Student: The target is 3-hydroxyacyl-ACP dehydratase from Chitinophagaceae.

Target sequence: MLQENILELVPQRPPFLMIDGVLASDDKKTVTSFIIKEDNILVKDGKFSEAGLIENIAQTAAARAGVTALRKNKPVAIGYIAAVQNLEIIALPEVNNTIHTEITADNEILNVLLISGTATCNGKLLAKCNMKIFIDQNKKPQT

Starting nanobody sequence: QVQLVESGGGLVQPGRSLRLSCAASGYSISFLVMAWYRQAPGKQRELVASIDLSSSTYYADSVKGRFTISRDNGKNTVYLQMNSLKPEDTAVYYCNVPSVNYWGQGTQVTVSS

This is the structural model for those sequences.
Amino acid sequence: MLQENILELVPQRPPFLMIDGVLASDDKKTVTSFIIKEDNILVKDGKFSEAGLIENIAQTAAARAGVTALRKNKPVAIGYIAAVQNLEIIALPEVNNTIHTEITADNEILNVLLISGTATCNGKLLAKCNMKIFIDQNKKPQT
Amino acid sequence: QVQLVESGGGLVQPGRSLRLSCAASGYSISFLVMAWYRQAPGKQRELVASIDLSSSTYYADSVKGRFTISRDNGKNTVYLQMNSLKPEDTAVYYCNVPSVNYWGQGTQVTVSS
Repeated sequence: MLQENILELVPQRPPFLMIDGVLASDDKKTVTSFIIKEDNILVKDGKFSEAGLIENIAQTAAARAGVTALRKNKPVAIGYIAAVQNLEIIALPEVNNTIHTEITADNEILNVLLISGTATCNGKLLAKCNMKIFIDQNKKPQT
Repeated sequence: QVQLVESGGGLVQPGRSLRLSCAASGYSISFLVMAWYRQAPGKQRELVASIDLSSSTYYADSVKGRFTISRDNGKNTVYLQMNSLKPEDTAVYYCNVPSVNYWGQGTQVTVSS
């Protein structure tokens, strides 16, 4: 697990923070972990929701950008989900499980990042999708 | 560029209703969780309500049954219907995009006789 505090890597904050930490990040892939707590705002009927999985994947992409920015001594920029494509929800994980999410940086053109993301629990696929993320170079996270 | 513009606040008597609006521009809210927060003088901002892309909602206990959050993706707008208003609902109400931690400027709601 990387030593950086997740709050330094991503603009999201409780109660909408859906990743706990970055396990690995290299020039193509980033992996995060997240334990699903009973009181999580995107838990419904004891399970992490579709919205939760989408946010978890998107926040993993934000965490990648944050790691890259800190390693280059640059400020973290705000990214917006412009599109979610090819979404497949295989299962919604129950509370008290840990999910692992991997994103692959497929391409970056100007201010648009294209990623492929997968979330797993106990080695089993939960969800996968592609995302287009628009990077707003004119805005910084508000705290 | 993203902008959030809240409107609909004002001064009302206890027991009355207000409807707040949050118009978003610069991007679509269709894939996003949207939230309303409020901040009373001398207090921390608190989450009031949220709505996800499937229109599943969350409400703080203090407003449950009185407030309703809704979204209209065609108008790129989120609403907060506030019924049976009480003096303790007096606050600045903020629209928030949690996925980027971005906030509007806020609209004042004052509930007083």

All structures and binding effects discussed here are predicted rather than measured.

What does P98I do in the first trial?

Tutor: It is predicted to be strongly deleterious. Pro98, in the binder's CDR3, rests against target Phe16, and with isoleucine there is no reliably placed complex. Proline's ring restricts the backbone, so it may hold the loop in a shape that fits. The starting design remains the reference.

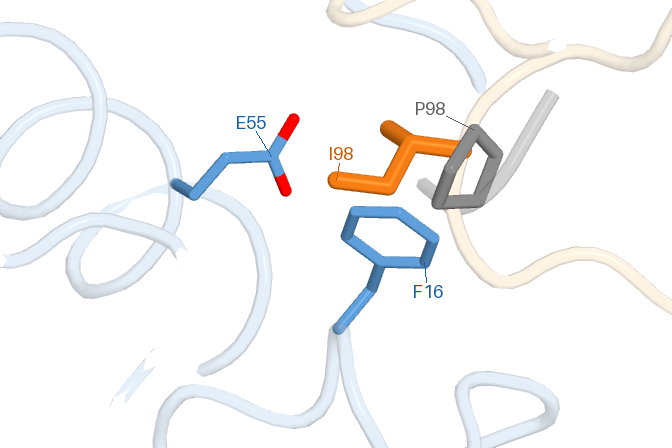
P98I beside target Phe16 and Glu55, with the old side chain gray, the new one orange and target residues blue. In every panel, a dashed line is a polar contact in that particular model; the discussion ignores those that don't recur across predictions.

Student: What about S54L, in CDR2?

Tutor: The prediction is strongly beneficial. Binder Ser54 only grazes target Glu50, whereas leucine lies against both Glu50 and Ala51, probably burying more of this helical surface. Elsewhere, hydrogen bonds appear to target Tyr80 and Ile81, and one to Lys139 disappears. This design becomes the reference.

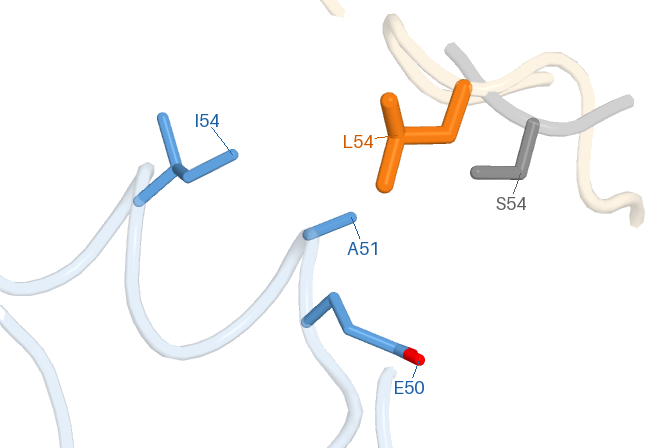
S54L with target Glu50, Ala51 and Ile54.

Student: With Leu54 in place, how does P98T/S99K fare?

Tutor: The pair is predicted to be strongly deleterious. In the reference, binder Pro98 meets target Phe16, and the backbone of binder Ser99 hydrogen-bonds to target Gln12. The variant has no dependable binding arrangement, and this trial cannot divide the blame between the edits.

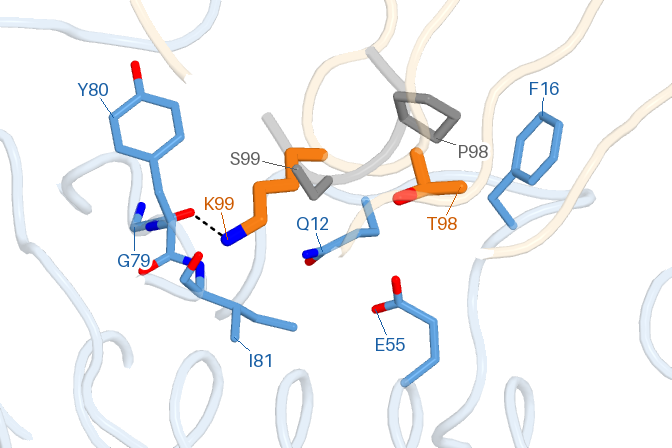
P98T/S99K with target Gln12, Phe16, Glu55 and Tyr80.

Student: And Y27K/Y102M?

Tutor: Together they are predicted to be beneficial, and both join the reference. In CDR1, binder Tyr27 touches target Tyr80, Ile81, Ala82 and Phe134, while lysine keeps only Tyr80. In CDR3, binder Tyr102 touches target Ile78 and Gln142, while methionine finds no lasting partner. These losses do not explain the gain, and neither edit can take the credit alone.

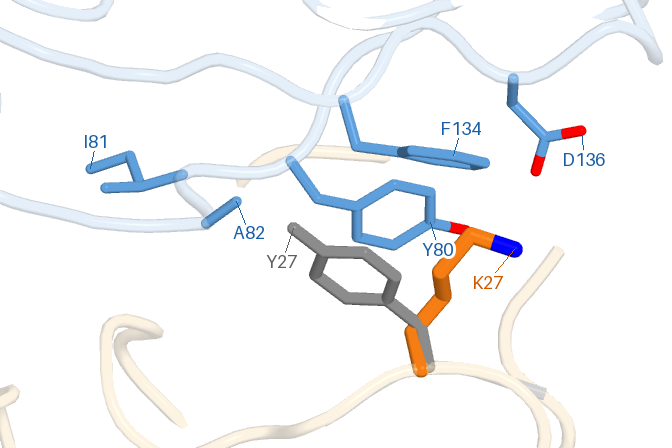
Y27K with target Tyr80, Ile81, Ala82, Phe134 and Asp136.

Student: What happens with S99T?

Tutor: A strongly deleterious effect is predicted. Threonine keeps the backbone hydrogen bond to target Gln12 and adds packing there, but binder Ala35 and Tyr37 lose touch with target Phe16. The extra methyl group may nudge the binder off that aromatic ring.

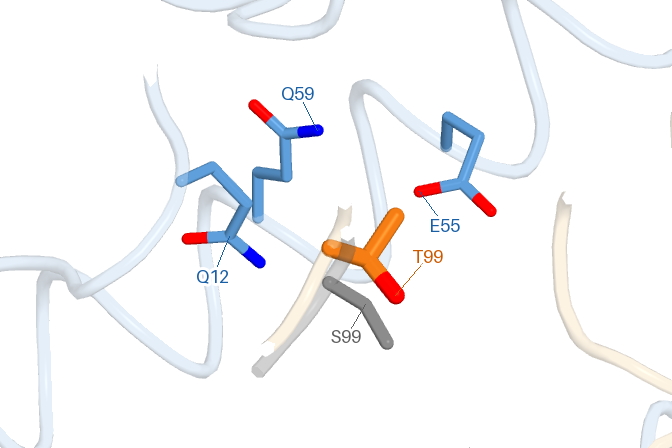
S99T with target Gln12, Glu55 and Gln59.

Student: How about V100I, next along CDR3?

Tutor: It is predicted to be deleterious. Either side chain sits against target Ile78 and Tyr80, so the larger one gains no partner, while binder Val2 loses its backbone hydrogen bond to target Tyr80. Valine may already fill the available space.

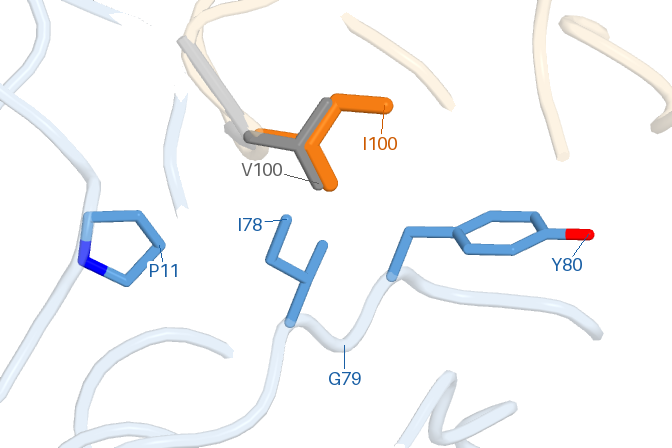
V100I with target Pro11, Ile78, Gly79 and Tyr80.

Student: What does M34V do in CDR1?

Tutor: This edit is predicted to be neutral. Neither methionine nor valine holds a contact with the target, which may be why it matters little. Binder Gln1 gains contact with target Lys139, and binder Ser99 loses its hydrogen bond to target Gln12. The reference keeps Met34.

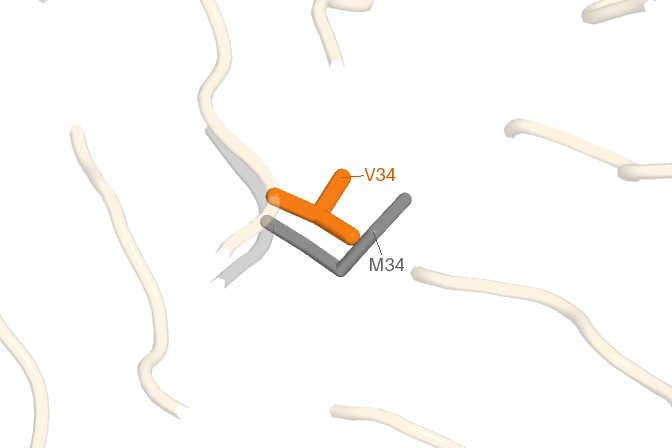
M34V, with no target residue near enough to be drawn.

Student: And the combination V33I/V100I?

Tutor: It comes out neutral in the prediction, so the reference stands. In CDR1, binder Ile33 keeps valine's contacts with target Phe16 and Glu55 and also reaches Leu42. Binder Ile100 still meets target Ile78 and Tyr80, while binder Gln1 loses a hydrogen bond to target Asp136. Since V100I alone is unfavorable, V33I seems to offset it.

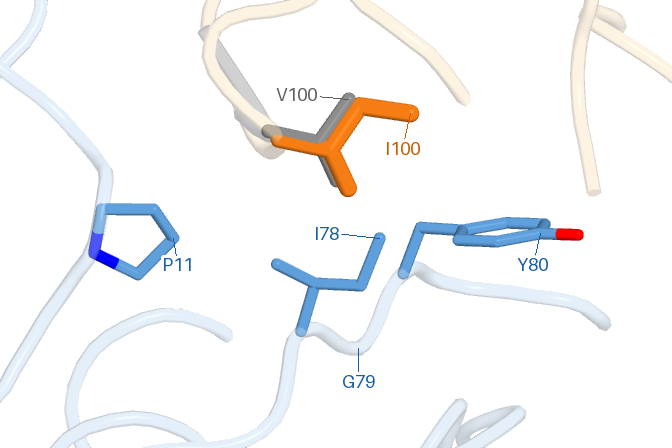
The V100I edit of the pair, with target Pro11, Ile78, Gly79 and Tyr80.

Student: What comes of F31I?

Tutor: The predicted effect is deleterious. Phe31, in the binder's CDR1, stretches along a target strand from Ile81 to Val84. Isoleucine covers only Ile81 and Ala82 of that strand, suggesting that reach matters here as well as hydrophobicity.

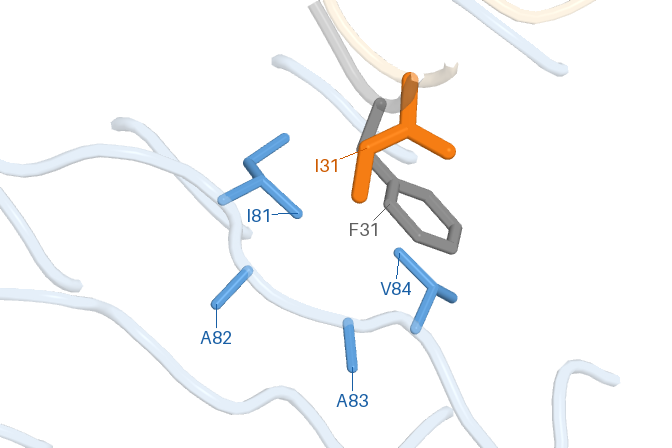
F31I with target Ile81, Ala82, Ala83 and Val84.

Student: And F31N at the same position?

Tutor: That is also predicted to be deleterious. Asparagine hydrogen-bonds to the backbone of target Ala82, but its packing shrinks to target Ile81. The polar bond apparently does not replace the broad coverage of the ring.

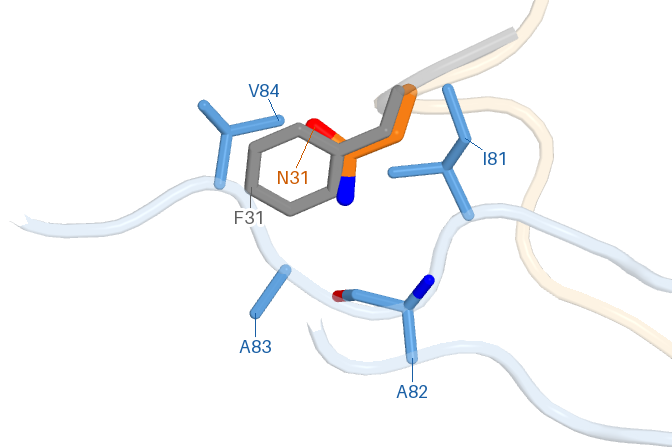
F31N beside the target strand from Ile81 to Val84.

Student: How does L54D/P98V compare with the reference?

Tutor: It is predicted to be strongly deleterious. The edits replace binder Leu54, which covers target Glu50 and Ala51, and binder Pro98, beside target Phe16. Aspartate might be repelled by Glu50, and valine might loosen CDR3, but without a trustworthy model of the complex these remain guesses.

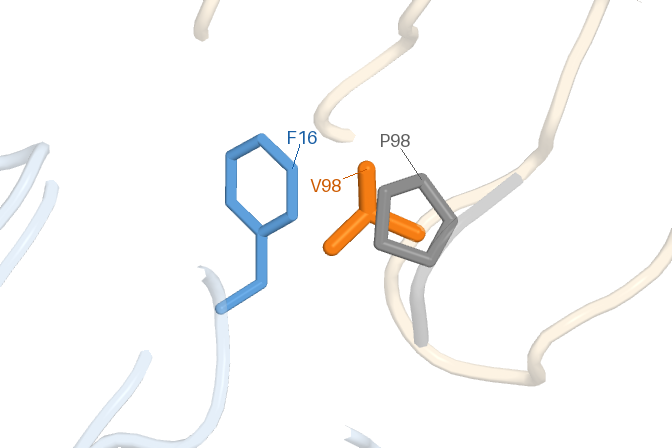
The P98V edit of the pair, with target Phe16.

Student: What about P98F?

Tutor: Here too the prediction is strongly deleterious. Phenylalanine could in principle stack with target Phe16, proline's partner, yet the binder settles into no convincing position. As with isoleucine, a hydrophobic side chain seems no substitute for proline's compact, constrained shape.

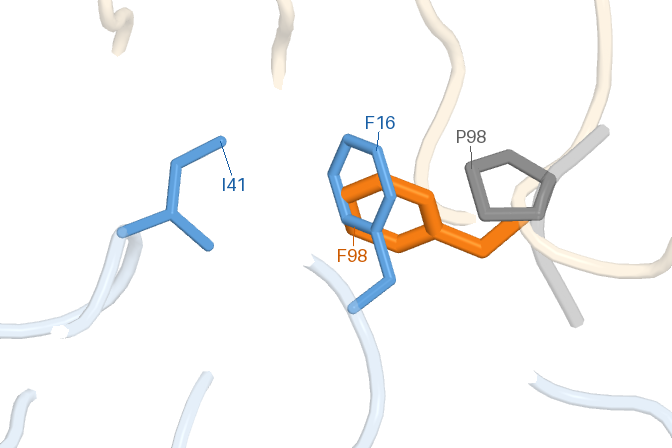
P98F laid onto the reference's pose, with target Phe16 and Ile41.

Student: What does S99Q give?

Tutor: It is predicted to be strongly deleterious. Glutamine retains the backbone bond to target Gln12 and adds packing and a hydrogen bond with target Glu55, while binder Val33 loses its own contact with Glu55. The longer side chain may disturb the surrounding fit.

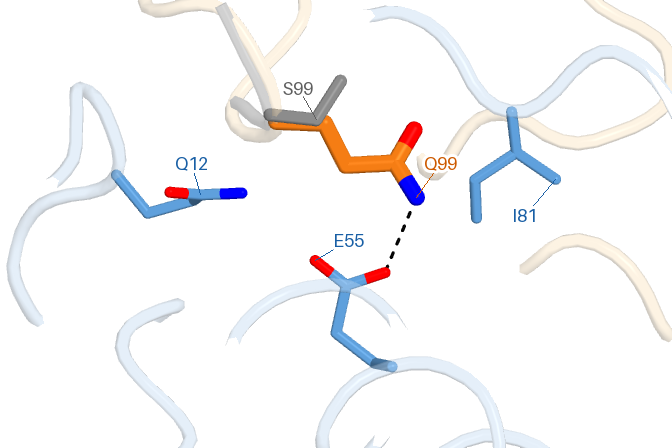
S99Q with target Gln12, Glu55 and Ile81.

Student: And S99Y?

Tutor: Tyrosine is likewise predicted to be strongly deleterious. It keeps the bond to target Gln12, spreads over target Gln12, Ala58, Gln59, Gly79, Tyr80 and Ile81, and hydrogen-bonds to the Ala58 backbone. Those added contacts do not explain the result. Every replacement so far is larger than serine, so crowding is plausible.

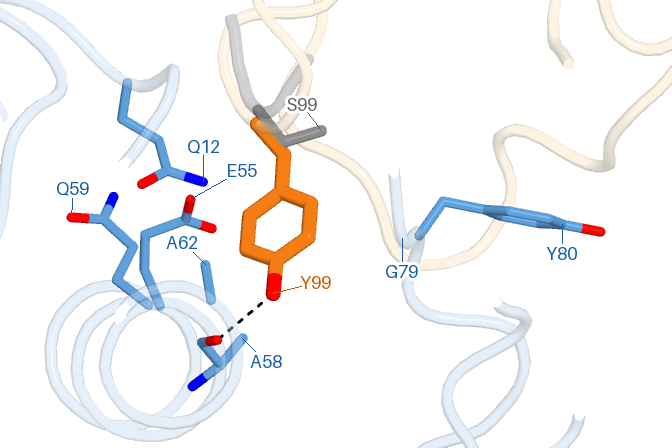
S99Y with target Gln12, Glu55, Ala58, Gln59 and Tyr80.

Student: How does V33I do by itself?

Tutor: It is predicted to be beneficial and enters the reference. Isoleucine preserves the contacts with target Phe16 and Glu55 and extends to target Leu42, with nothing lost elsewhere. Its extra carbon probably fills spare room in this largely hydrophobic patch.

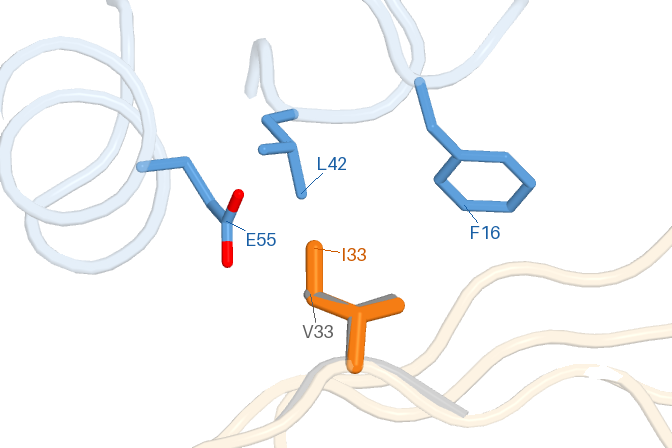
V33I with target Phe16, Leu42 and Glu55.

Student: What does S99T do with Ile33 present?

Tutor: The prediction is again strongly deleterious. Threonine keeps the backbone bond and leans on target Gln12. Binder Leu32 gains contact with target Tyr80, but binder Ile33 loses target Leu42, and binder Gln1 loses its bond to target Asp136. In both backgrounds, added bulk seems to disrupt contacts elsewhere.

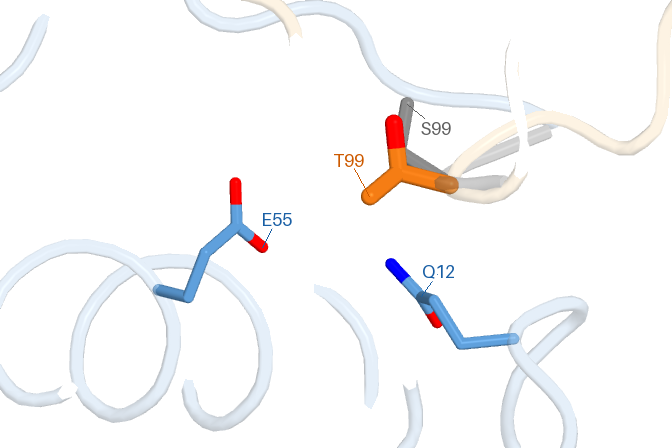
S99T with target Gln12 and Glu55.

Student: What is the outcome for Y58Q/P98L?

Tutor: This pair is predicted to be strongly deleterious. Tyr58, in the binder's CDR2, normally lies against target Ile41, and binder Pro98 against target Phe16. The variant's placement is too uncertain to read contacts from. The result fits the other proline replacements, though Y58Q may contribute.

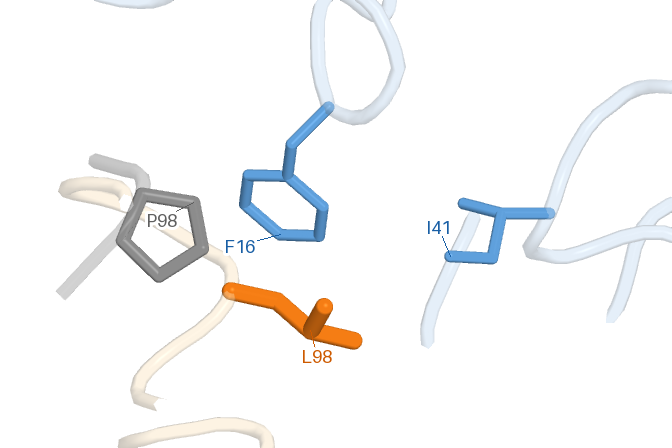
The P98L edit of the pair, with target Phe16 and Ile41.

Student: And D52G/Y58Q?

Tutor: A strongly deleterious effect is predicted, with no reliable bound structure. The edits remove binder Asp52, which touches target Ala51, and the ring that meets target Ile41. Glycine could also make CDR2 more flexible, but neither edit is tested alone.

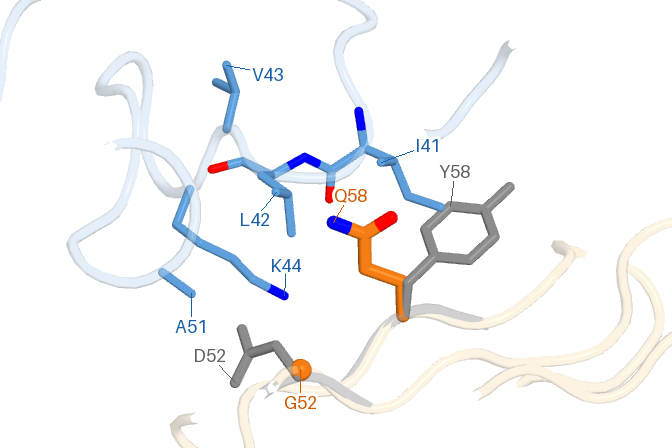
D52G/Y58Q laid onto the reference's pose, with target Ile41, Leu42, Val43, Lys44 and Ala51.

Student: Which design is best overall?

Tutor: The one carrying Y27K/V33I/S54L/Y102M. It is predicted to bind far better than the start, and its interface is modelled with confidence.

Final sequence: QVQLVESGGGLVQPGRSLRLSCAASGKSISFLIMAWYRQAPGKQRELVASIDLLSSTYYADSVKGRFTISRDNGKNTVYLQMNSLKPEDTAVYYCNVPSVNMWGQGTQVTVSS

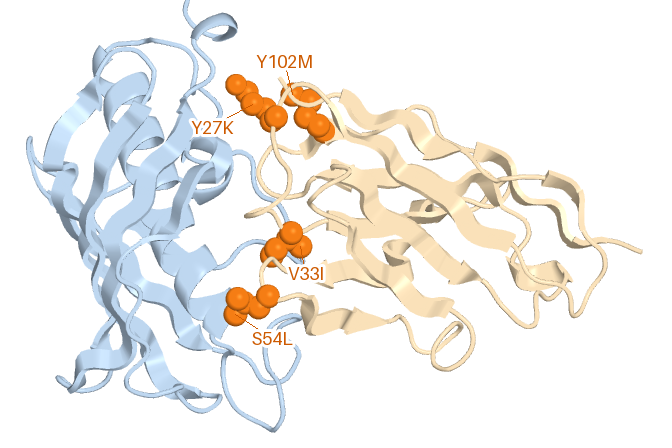
The final complex, with the target pale blue, the binder pale orange and the Y27K/V33I/S54L/Y102M side chains as orange spheres.

Student: So what does this target want from a binder?

Tutor: The predictions favor a close, largely hydrophobic fit around target Phe16, supplied by binder Ile33, Ala35, Tyr37, Leu47, Ser50 and Pro98. Added nonpolar bulk helps at binder position 33, where isoleucine reaches target Leu42, and especially at 54, where leucine covers target Glu50 and Ala51.

Along target Ile78 to Val84, they favor phenylalanine's broad ring at binder position 31 and valine over isoleucine at 100. Binder Lys27 and Met102 are supported only as a pair.

They also favor keeping the binder's rigid Pro98 and small Ser99, whose backbone bonds to target Gln12. Binder Asp52 and Tyr58 are safest retained, though that evidence comes only from combined edits. Above all, the predictions argue against replacing Pro98 or enlarging Ser99, even when the larger side chain makes new contacts.